The target is an NYN domain-containing protein from Candidatus Berkelbacteria.

Target sequence: MEDSRERIVILIDGPNFYNIARIMAIRVDYLKLINILTTERRVVAKTIFCKLPHSNSIRCFHRKLKRKYHLKVICGQYIDQDIDYLLQEEIEYFSNRDDVDTIVLIAGDGGYFDNLNHAHQDHQKKIEVYAIKEVLNHDYFGNGFKLIDLRELRPFIAEDILSRKKRIGPTGKKRHTNHRKNENQQPSRRLRKKQRSF

Starting minibinder sequence: MSLRELFFFIMDFAKKFKNGELSDEEFEKLASKIKKLLQSYFYEVVFNGDDDDEDTKKKKFLIELIEDQLDYLIRKYKKRR

Computed backbone of the complex, before any changes:
């Protein structure tokens, strides 16, 4: 019976998603994101496309993506190289696979429409796009794609404020962190014990 | 309704609340419906699921995420009134 589940591929445009997260004033909790995307579905692949890291901080983040979240990380070959071509190739690759039902694009923009439409029309793949809907071109709408606005998803994928503060203050420095516990809703004792908030 | 479908239902519910698109009666009816569905899923997954199973862990995590958001919306609703 588990083999009857929807088989999905998750492709994440790393640079665009980072920019969207900054605009939304959040850090993405990848455990929350992946759980939302994968619950009740079978994961064939989950890949994030990133620019070539230029600092140890970014290299460390890429290692965390691999180790903690089990994402495949595909990088450009040169500093500041655009990753759109790499993501487009991966869409076409999975479009031709018989073991994939759905292609899930995170942080899509207009640059991927033709590849997604080819997958949908020619290979009968279901298409889910998580993006800022106002910046998607008109062709995305009315094509049978499932479109989810990342701003609506924001409360569910934002990193807990308490978790963020643990990462930036090893010695108890408090100049950047003015703790306002009431900003992190207090819905119940269970939630306080988990120290999770959206 | 599947658990994943419930997640998208609460996402739409949160959007409508933030946009002022829900009357008090609509909010209370939908919040009650979500709470009943969530309680049903808590019983099914938490008490009958295998804690070592990866799918059970994913469902528990998603249930907690939905619960956190519902509790938050109810608190904001009560303060707004």
């Amino acid at each position: 019976m588990e083999d009857s589940r929807e088989r999905i591929v998750i492709l994440i445009d790393g640079p665009n998603f980072y920019n969207i997260a900054r605009i939304m004033a959040i850090r993405v909790d990848y455990l929350k994101l992946i759980n939302i995307l994968t619950t009740e579905r079978r994961v064939v692949a989950k890949t994030i496309f990133c620019k070539l890291p230029h600092s140890n901080s970014i290299r460390c983040f890429h290692r965390k993506l691999k180790r903690k979240y089990h994402l495949k990380v595909i990088c450009g070959q040169y500093i500041d190289q655009d990753i759109d071509y790499l993501l487009q190739e991966e869409i076409e690759y999975f479009s031709n696979r018989d073991d994939v039902d759905t292609i899930v694009l995170i942080a899509g923009d207009g640059g991927y429409f033709d590849n997604l439409n080819h997958a949908h029309q020619d290979h009968q793949k279901k298409i889910e796009v998580y993006a800022i809907k106002e910046v998607l071109n008109h062709d995305y709408f009315g094509n049978g794609f499932k479109l989810i606005d990342l701003r609506e998803l924001r409360p569910f994928i934002a990193e807990d404020i308490l978790s963020r503060k643990k990462r930036i203050g090893p010695t108890g420095k408090k100049r950047h962190t003015n703790h306002r516990k009431n900003e992190n809703q207090q819905p119940s004792r269970r939630l306080r014990k988990k120290q999770r908030s959206f | 309704m599947s658990l994943r479908e419930l997640f998208f239902f609460i996402m739409d519910f949160a959007k409508k609340f933030k946009n002022g698109e829900l009357s008090d009666e609509e909010f209370e009816k939908l919040a009650s419906k979500i709470k009943k569905l969530l309680q049903s899923y808590f019983y099914e997954v938490v008490f009958n699921g295998d804690d070592d199973d990866e799918d059970t862990k994913k469902k528990k995590f998603l249930i907690e995420l939905i619960e956190d958001q519902l509790d938050y919306l109810i608190r904001k609703y009560k303060k707004r009134r």

All structures and binding effects here are computed predictions, and none is measured.

## Candidate 1

Problem: Is the binder predicted to be worse than the starting design after M11F in helix 1 and Q69E in helix 3?

Solution: Yes, far worse, so the starting design stays. Position 11 trades target E152 for I148, while position 69 still touches target F156. The binder shifts, losing hydrogen bonds to target E40 and N35 and the packing of its I10 against F156. These losses may contribute, but neither replacement can be singled out.

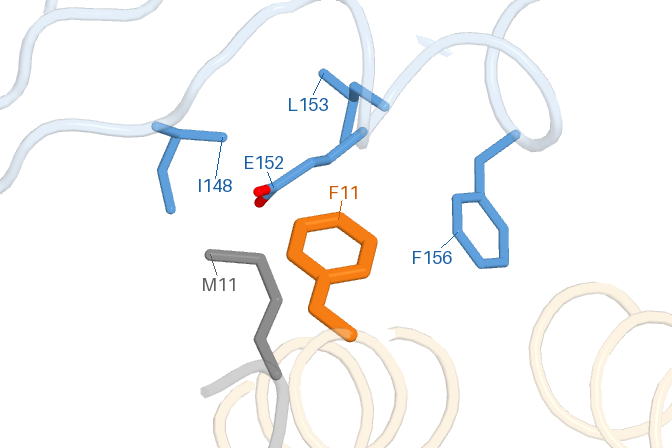
M11F, with the old side chain gray, the new one orange, and target I148, E152, L153 and F156 blue. The close-ups each come from a single predicted structure, whose polar contacts are dashed; a bond that most other predictions lack is treated as absent in the text.

## Candidate 2

Problem: Is predicted binding impaired by S2V in the opening loop and F7I in helix 1?

Solution: Yes, it is impaired, and both are dropped. Valine lacks the hydroxyl of S2, and the hydrogen bond to target E40 disappears. F7 lies against target I36, L153 and F156, whereas the smaller isoleucine reaches only F156. Either loss could matter.

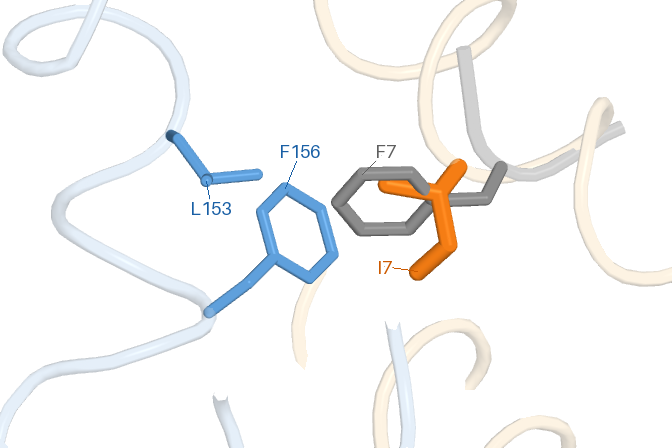
F7I near target L153 and F156, with the old binder overlaid on the new pose.

## Candidate 3

Problem: Might a candidate with F61H and D71Q, both in helix 3, bind more poorly?

Solution: No, similar binding is expected, and the starting design stays. F61 rests against target L31, K32 and N35, while histidine only grazes N35, suggesting that this packing is dispensable. Position 71 has no lasting target contact either way.

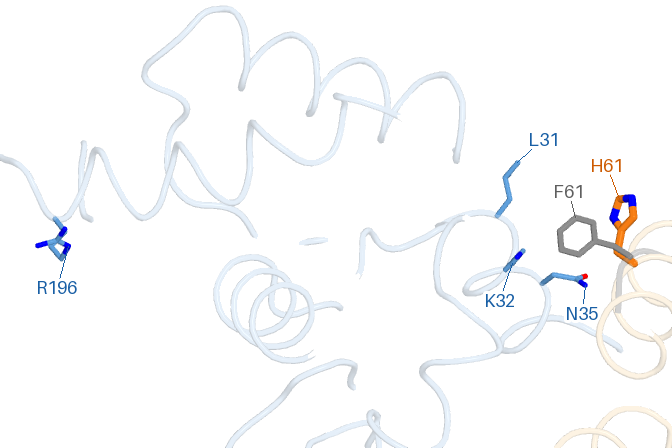
F61H near target L31, K32, N35 and R196.

## Candidate 4

Problem: Is the binder worse after F42Y in helix 2, D51P in a loop and K60L in helix 3?

Solution: No, it is predicted to bind better and becomes the best design so far. The pose changes, but none of these positions steadily touches the target before or after, so contacts do not explain the gain.

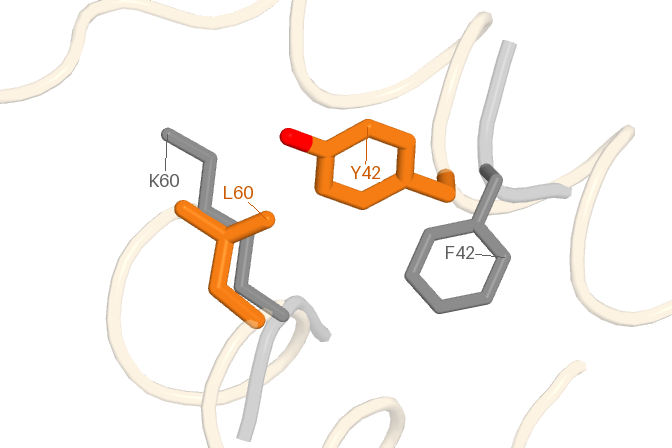
F42Y and K60L, with no target residue near enough to draw.

## Candidate 5

Problem: Is binding impaired by I10A in helix 1 together with F61H?

Solution: Not at all; predicted binding is enhanced, and both carry forward. Alanine largely withdraws from target F156, and histidine again only brushes target N35. As the binder moves, its R4 gains packing and a hydrogen bond to the backbone at target L37, and its L62 meets target I36. The smaller side chains may let it settle more favorably.

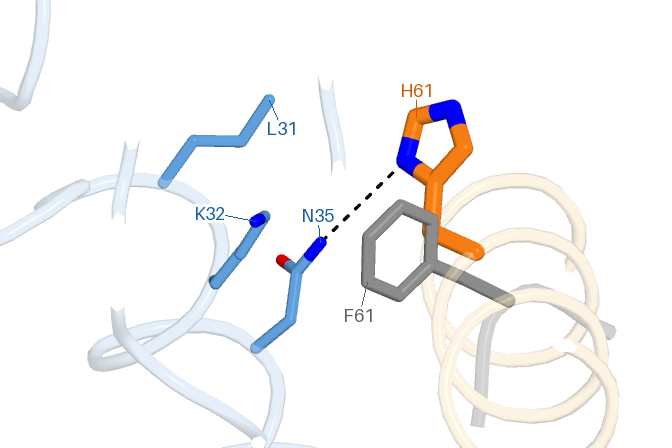
F61H beside target L31, K32 and N35.

## Candidate 6

Problem: Might D55E and E64S in helix 3 be expected to weaken binding?

Solution: No, binding should be similar, and neither is kept. E55 preserves the negative charge and the salt bridge to target R5, adding a hydrogen bond to the target's E40 backbone without evident benefit. Position 64 remains without steady contact.

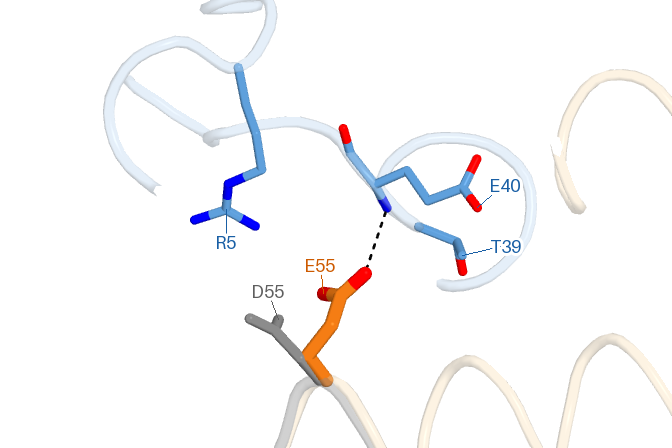
D55E near target R5, T39 and E40.

## Candidate 7

Problem: With R4K in helix 1, Y42W in helix 2 and K58S in helix 3, is this candidate worse than the best design so far?

Solution: Yes, it is predicted to bind far worse and is discarded. R4 forms a salt bridge with target E128 and hydrogen bonds with Y130 and the backbone of I36 and L37. Lysine keeps the charge but loses all these, probably because it lacks arginine's broad, flat array of donors. S58 also swaps a hydrogen bond to target T38 for bonds to N35 and T39, while position 42 stays unengaged. R4K is a plausible cause, though not an isolated one.

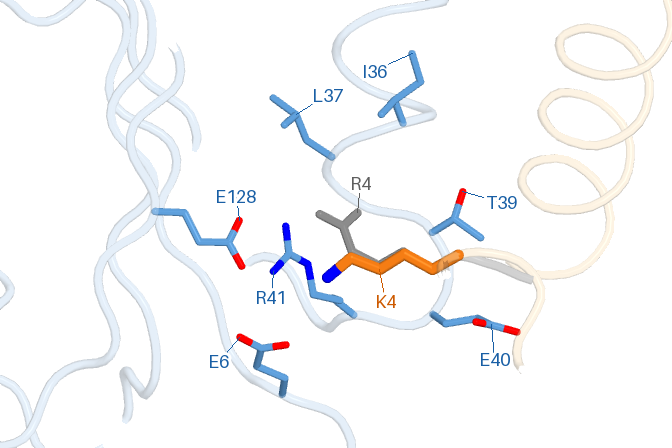
R4K among target I36, L37, E40, R41 and E128.

## Candidate 8

Problem: Is binding impaired by K59H, L65E and E67V in helix 3?

Solution: Yes, predicted binding is severely impaired, and none is kept. L65 nestles against target K32, I36 and F156. Glutamate forms a salt bridge with K32 but leaves the other two, and its charge probably suits that greasy surface poorly. V67 reaches target F198, position 59 stays marginal, and binder R4 loses its bond to target Y130.

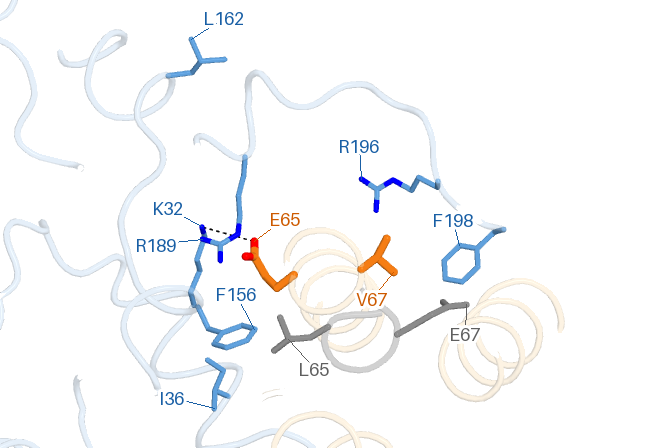
L65E and E67V with target K32, I36, F156 and F198.

## Candidate 9

Problem: Might L3K in helix 1, with H61N and D68W in helix 3, give poorer binding?

Solution: Yes, much poorer binding is expected, so all are dropped. K3 retains the backbone hydrogen bond to target E40, and N61, like histidine, skims target N35. W68 adds packing against target L162 and R167, yet binder R4 loses target L37. The bulky tryptophan may displace the binder, but the cause is uncertain.

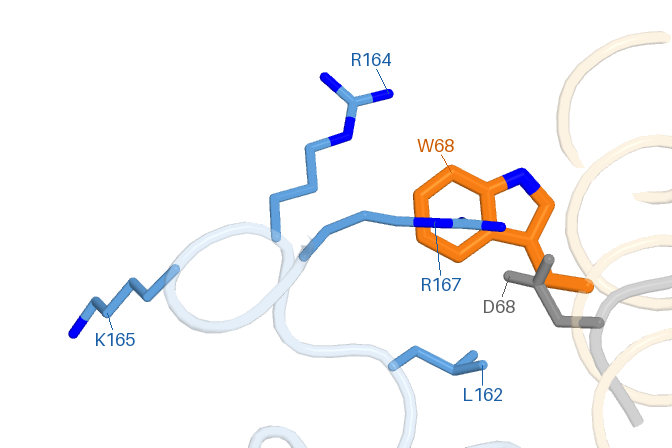
D68W near target L162, R164, K165 and R167.

## Candidate 10

Problem: Is the binder worse after F7G and F8L in helix 1?

Solution: Yes, predicted binding is far worse, and both are rejected. Glycine removes the ring that covers target I36, L153 and F156, and leucine replaces the ring touching target I148. No reliable pose emerges, so new contacts are unknown. Lost hydrophobic packing and glycine's tendency to loosen helices may both contribute.

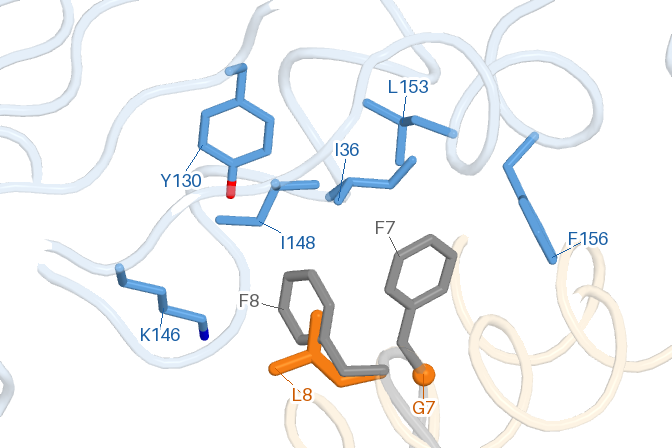
F7G and F8L overlaid on the earlier pose, near target I36, I148, L153 and F156.

## Candidate 11

Problem: Is binding impaired by L65F and D68G in helix 3?

Solution: Yes, computed binding falls sharply, and neither is kept. F65 holds target F156 but loses K32 and I36, while position 68 has no stable contact before or after. Binder R4 also leaves target L37. The ring may fit poorly, or glycine may destabilize the helix.

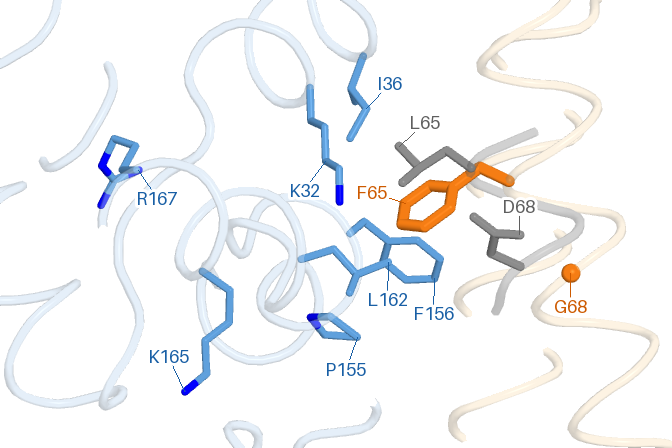
L65F and D68G near target K32, I36 and F156.

## Candidate 12

Problem: Might K15R in helix 1, with L65M and E67L in helix 3, be expected to weaken binding?

Solution: No, it should be similar, and the best design so far stands. R15 preserves the salt bridge to target E152. The flexible, nonpolar M65 retains target K32 and I36 but loses F156, and position 67 stays unengaged. Binder R4 loses target L37 here too, so that contact seems inessential.

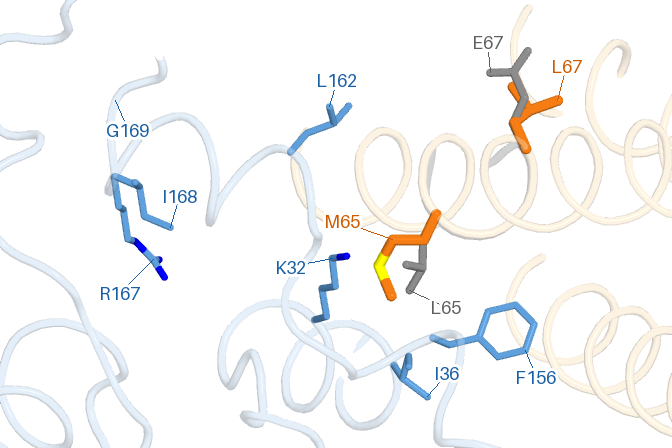
L65M and E67L near target K32, I36 and F156.

## Candidate 13

Problem: Is the binder worse after S2V in the opening loop and D55N in helix 3?

Solution: Yes, it is predicted to bind worse, so both are dropped. Position 2 hardly touches target E40 either way. Neutral N55 replaces the salt bridge to target R5 with a hydrogen bond. The lost charge may matter, although S2V could share the blame.

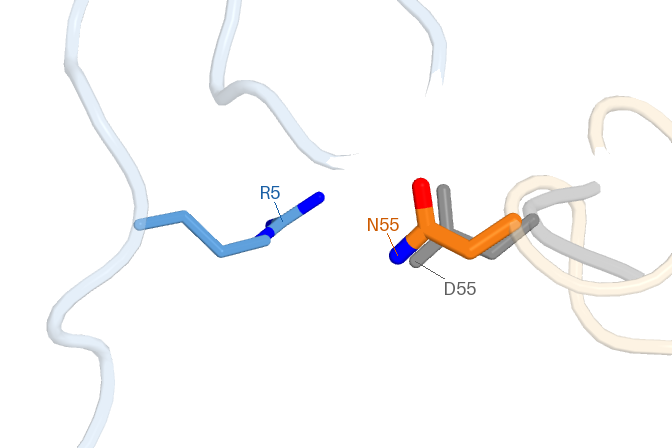
D55N beside target R5.

## Candidate 14

Problem: Is binding impaired by V46T in helix 2 and L65I in helix 3?

Solution: Not at all; modelled binding is enhanced, and both carry forward. T46 makes a new contact with target L191, while I65 keeps target K32 and F156 but releases I36. In the shifted pose, binder A14, K58 and H61 settle against target F156, N35 and L31, respectively. This wider fit may explain the gain.

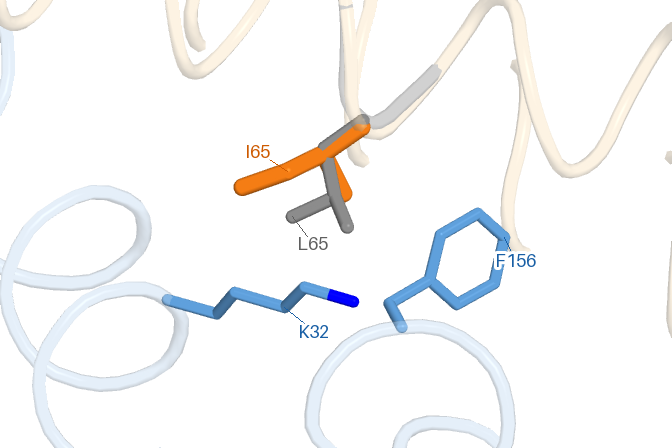
L65I near target K32 and F156, with the old binder overlaid on the new pose.

## Candidate 15

Problem: Might M11F and Q69E, now made in the best design so far, give poorer binding?

Solution: No, similar binding is expected, and neither is adopted. Like methionine, F11 touches target I148, E152, L153 and F156. E69 keeps target F156, adding P155 and a salt bridge to R164, while binder R4 loses its bond to target Y130. The contrast with candidate 1 suggests that this pair's effect depends on the surrounding design.

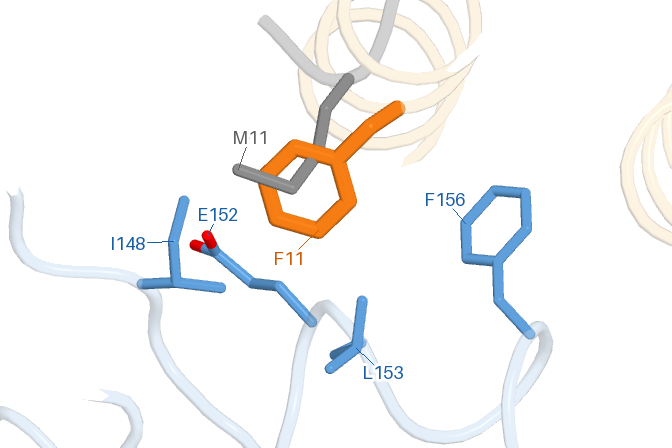
M11F among target I148, E152, L153 and F156.

## Candidate 16

Problem: Is the binder worse after M11F, with K35R in helix 2 and E67G in helix 3?

Solution: No, it is predicted to bind about the same, and none is kept. F11 again covers methionine's hydrophobic patch, and binder positions 35 and 67 make no steady contact. Binder F8 gains target K146 while R4 loses target Y130, perhaps an even trade.

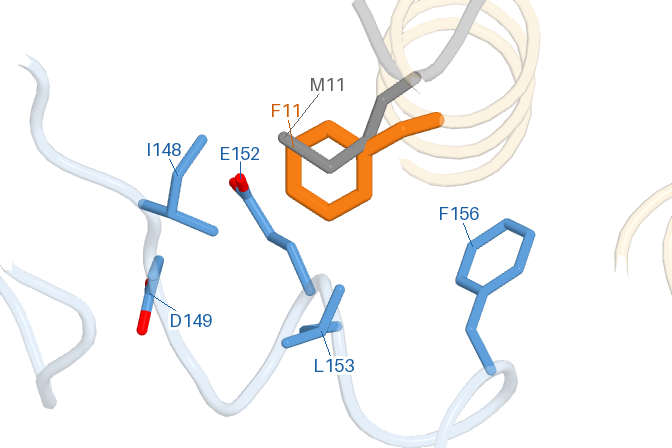
M11F near target I148, D149, E152, L153 and F156.

## What the predictions favor

Candidate 14 is the overall best, carrying I10A, F42Y, V46T, D51P, K60L, F61H and L65I. Its interface is confidently modelled, and it is predicted to bind far better than the starting design.

Final sequence: MSLRELFFFAMDFAKKFKNGELSDEEFEKLASKIKKLLQSYYYEVTFNGDPDDEDTKKKLHLIEIIEDQLDYLIRKYKKRR

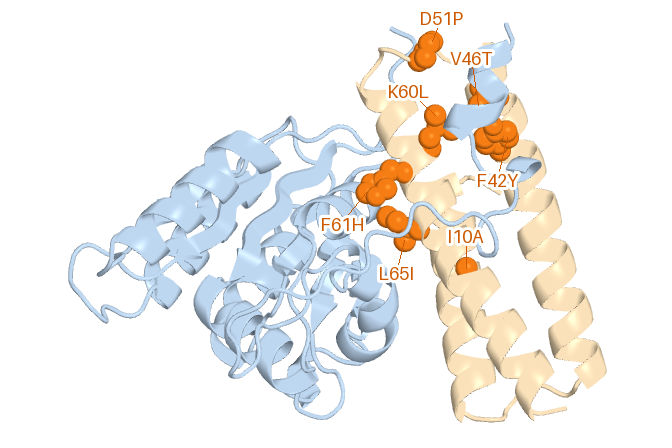
The final complex, with the target pale blue, the binder pale orange and side chains that differ from the start as orange spheres.

In binder helix 1, the predictions favor arginine at 4 for target E128, Y130 and the I36 backbone, and phenylalanine at 7 for target I36, L153 and F156. F8 and methionine or phenylalanine at 11 extend the hydrophobic face to target I148, while a positive residue at 15 pairs with target E152. Position 10 can be small.

In helix 3, they favor an acid at 55 for target R5 and a nonpolar, nonaromatic side chain at 65 beside target K32. Binder K58, H61 and L62 line the target helix from L31 onward, while Y42 and T46 in helix 2 meet target L191.

The predictions discourage shrinking F7, lysine at 4, valine at 2, a neutral residue at 55, glutamate or phenylalanine at 65, and tryptophan or glycine at 68. Each warning is an inference, because every replacement is tried alongside others.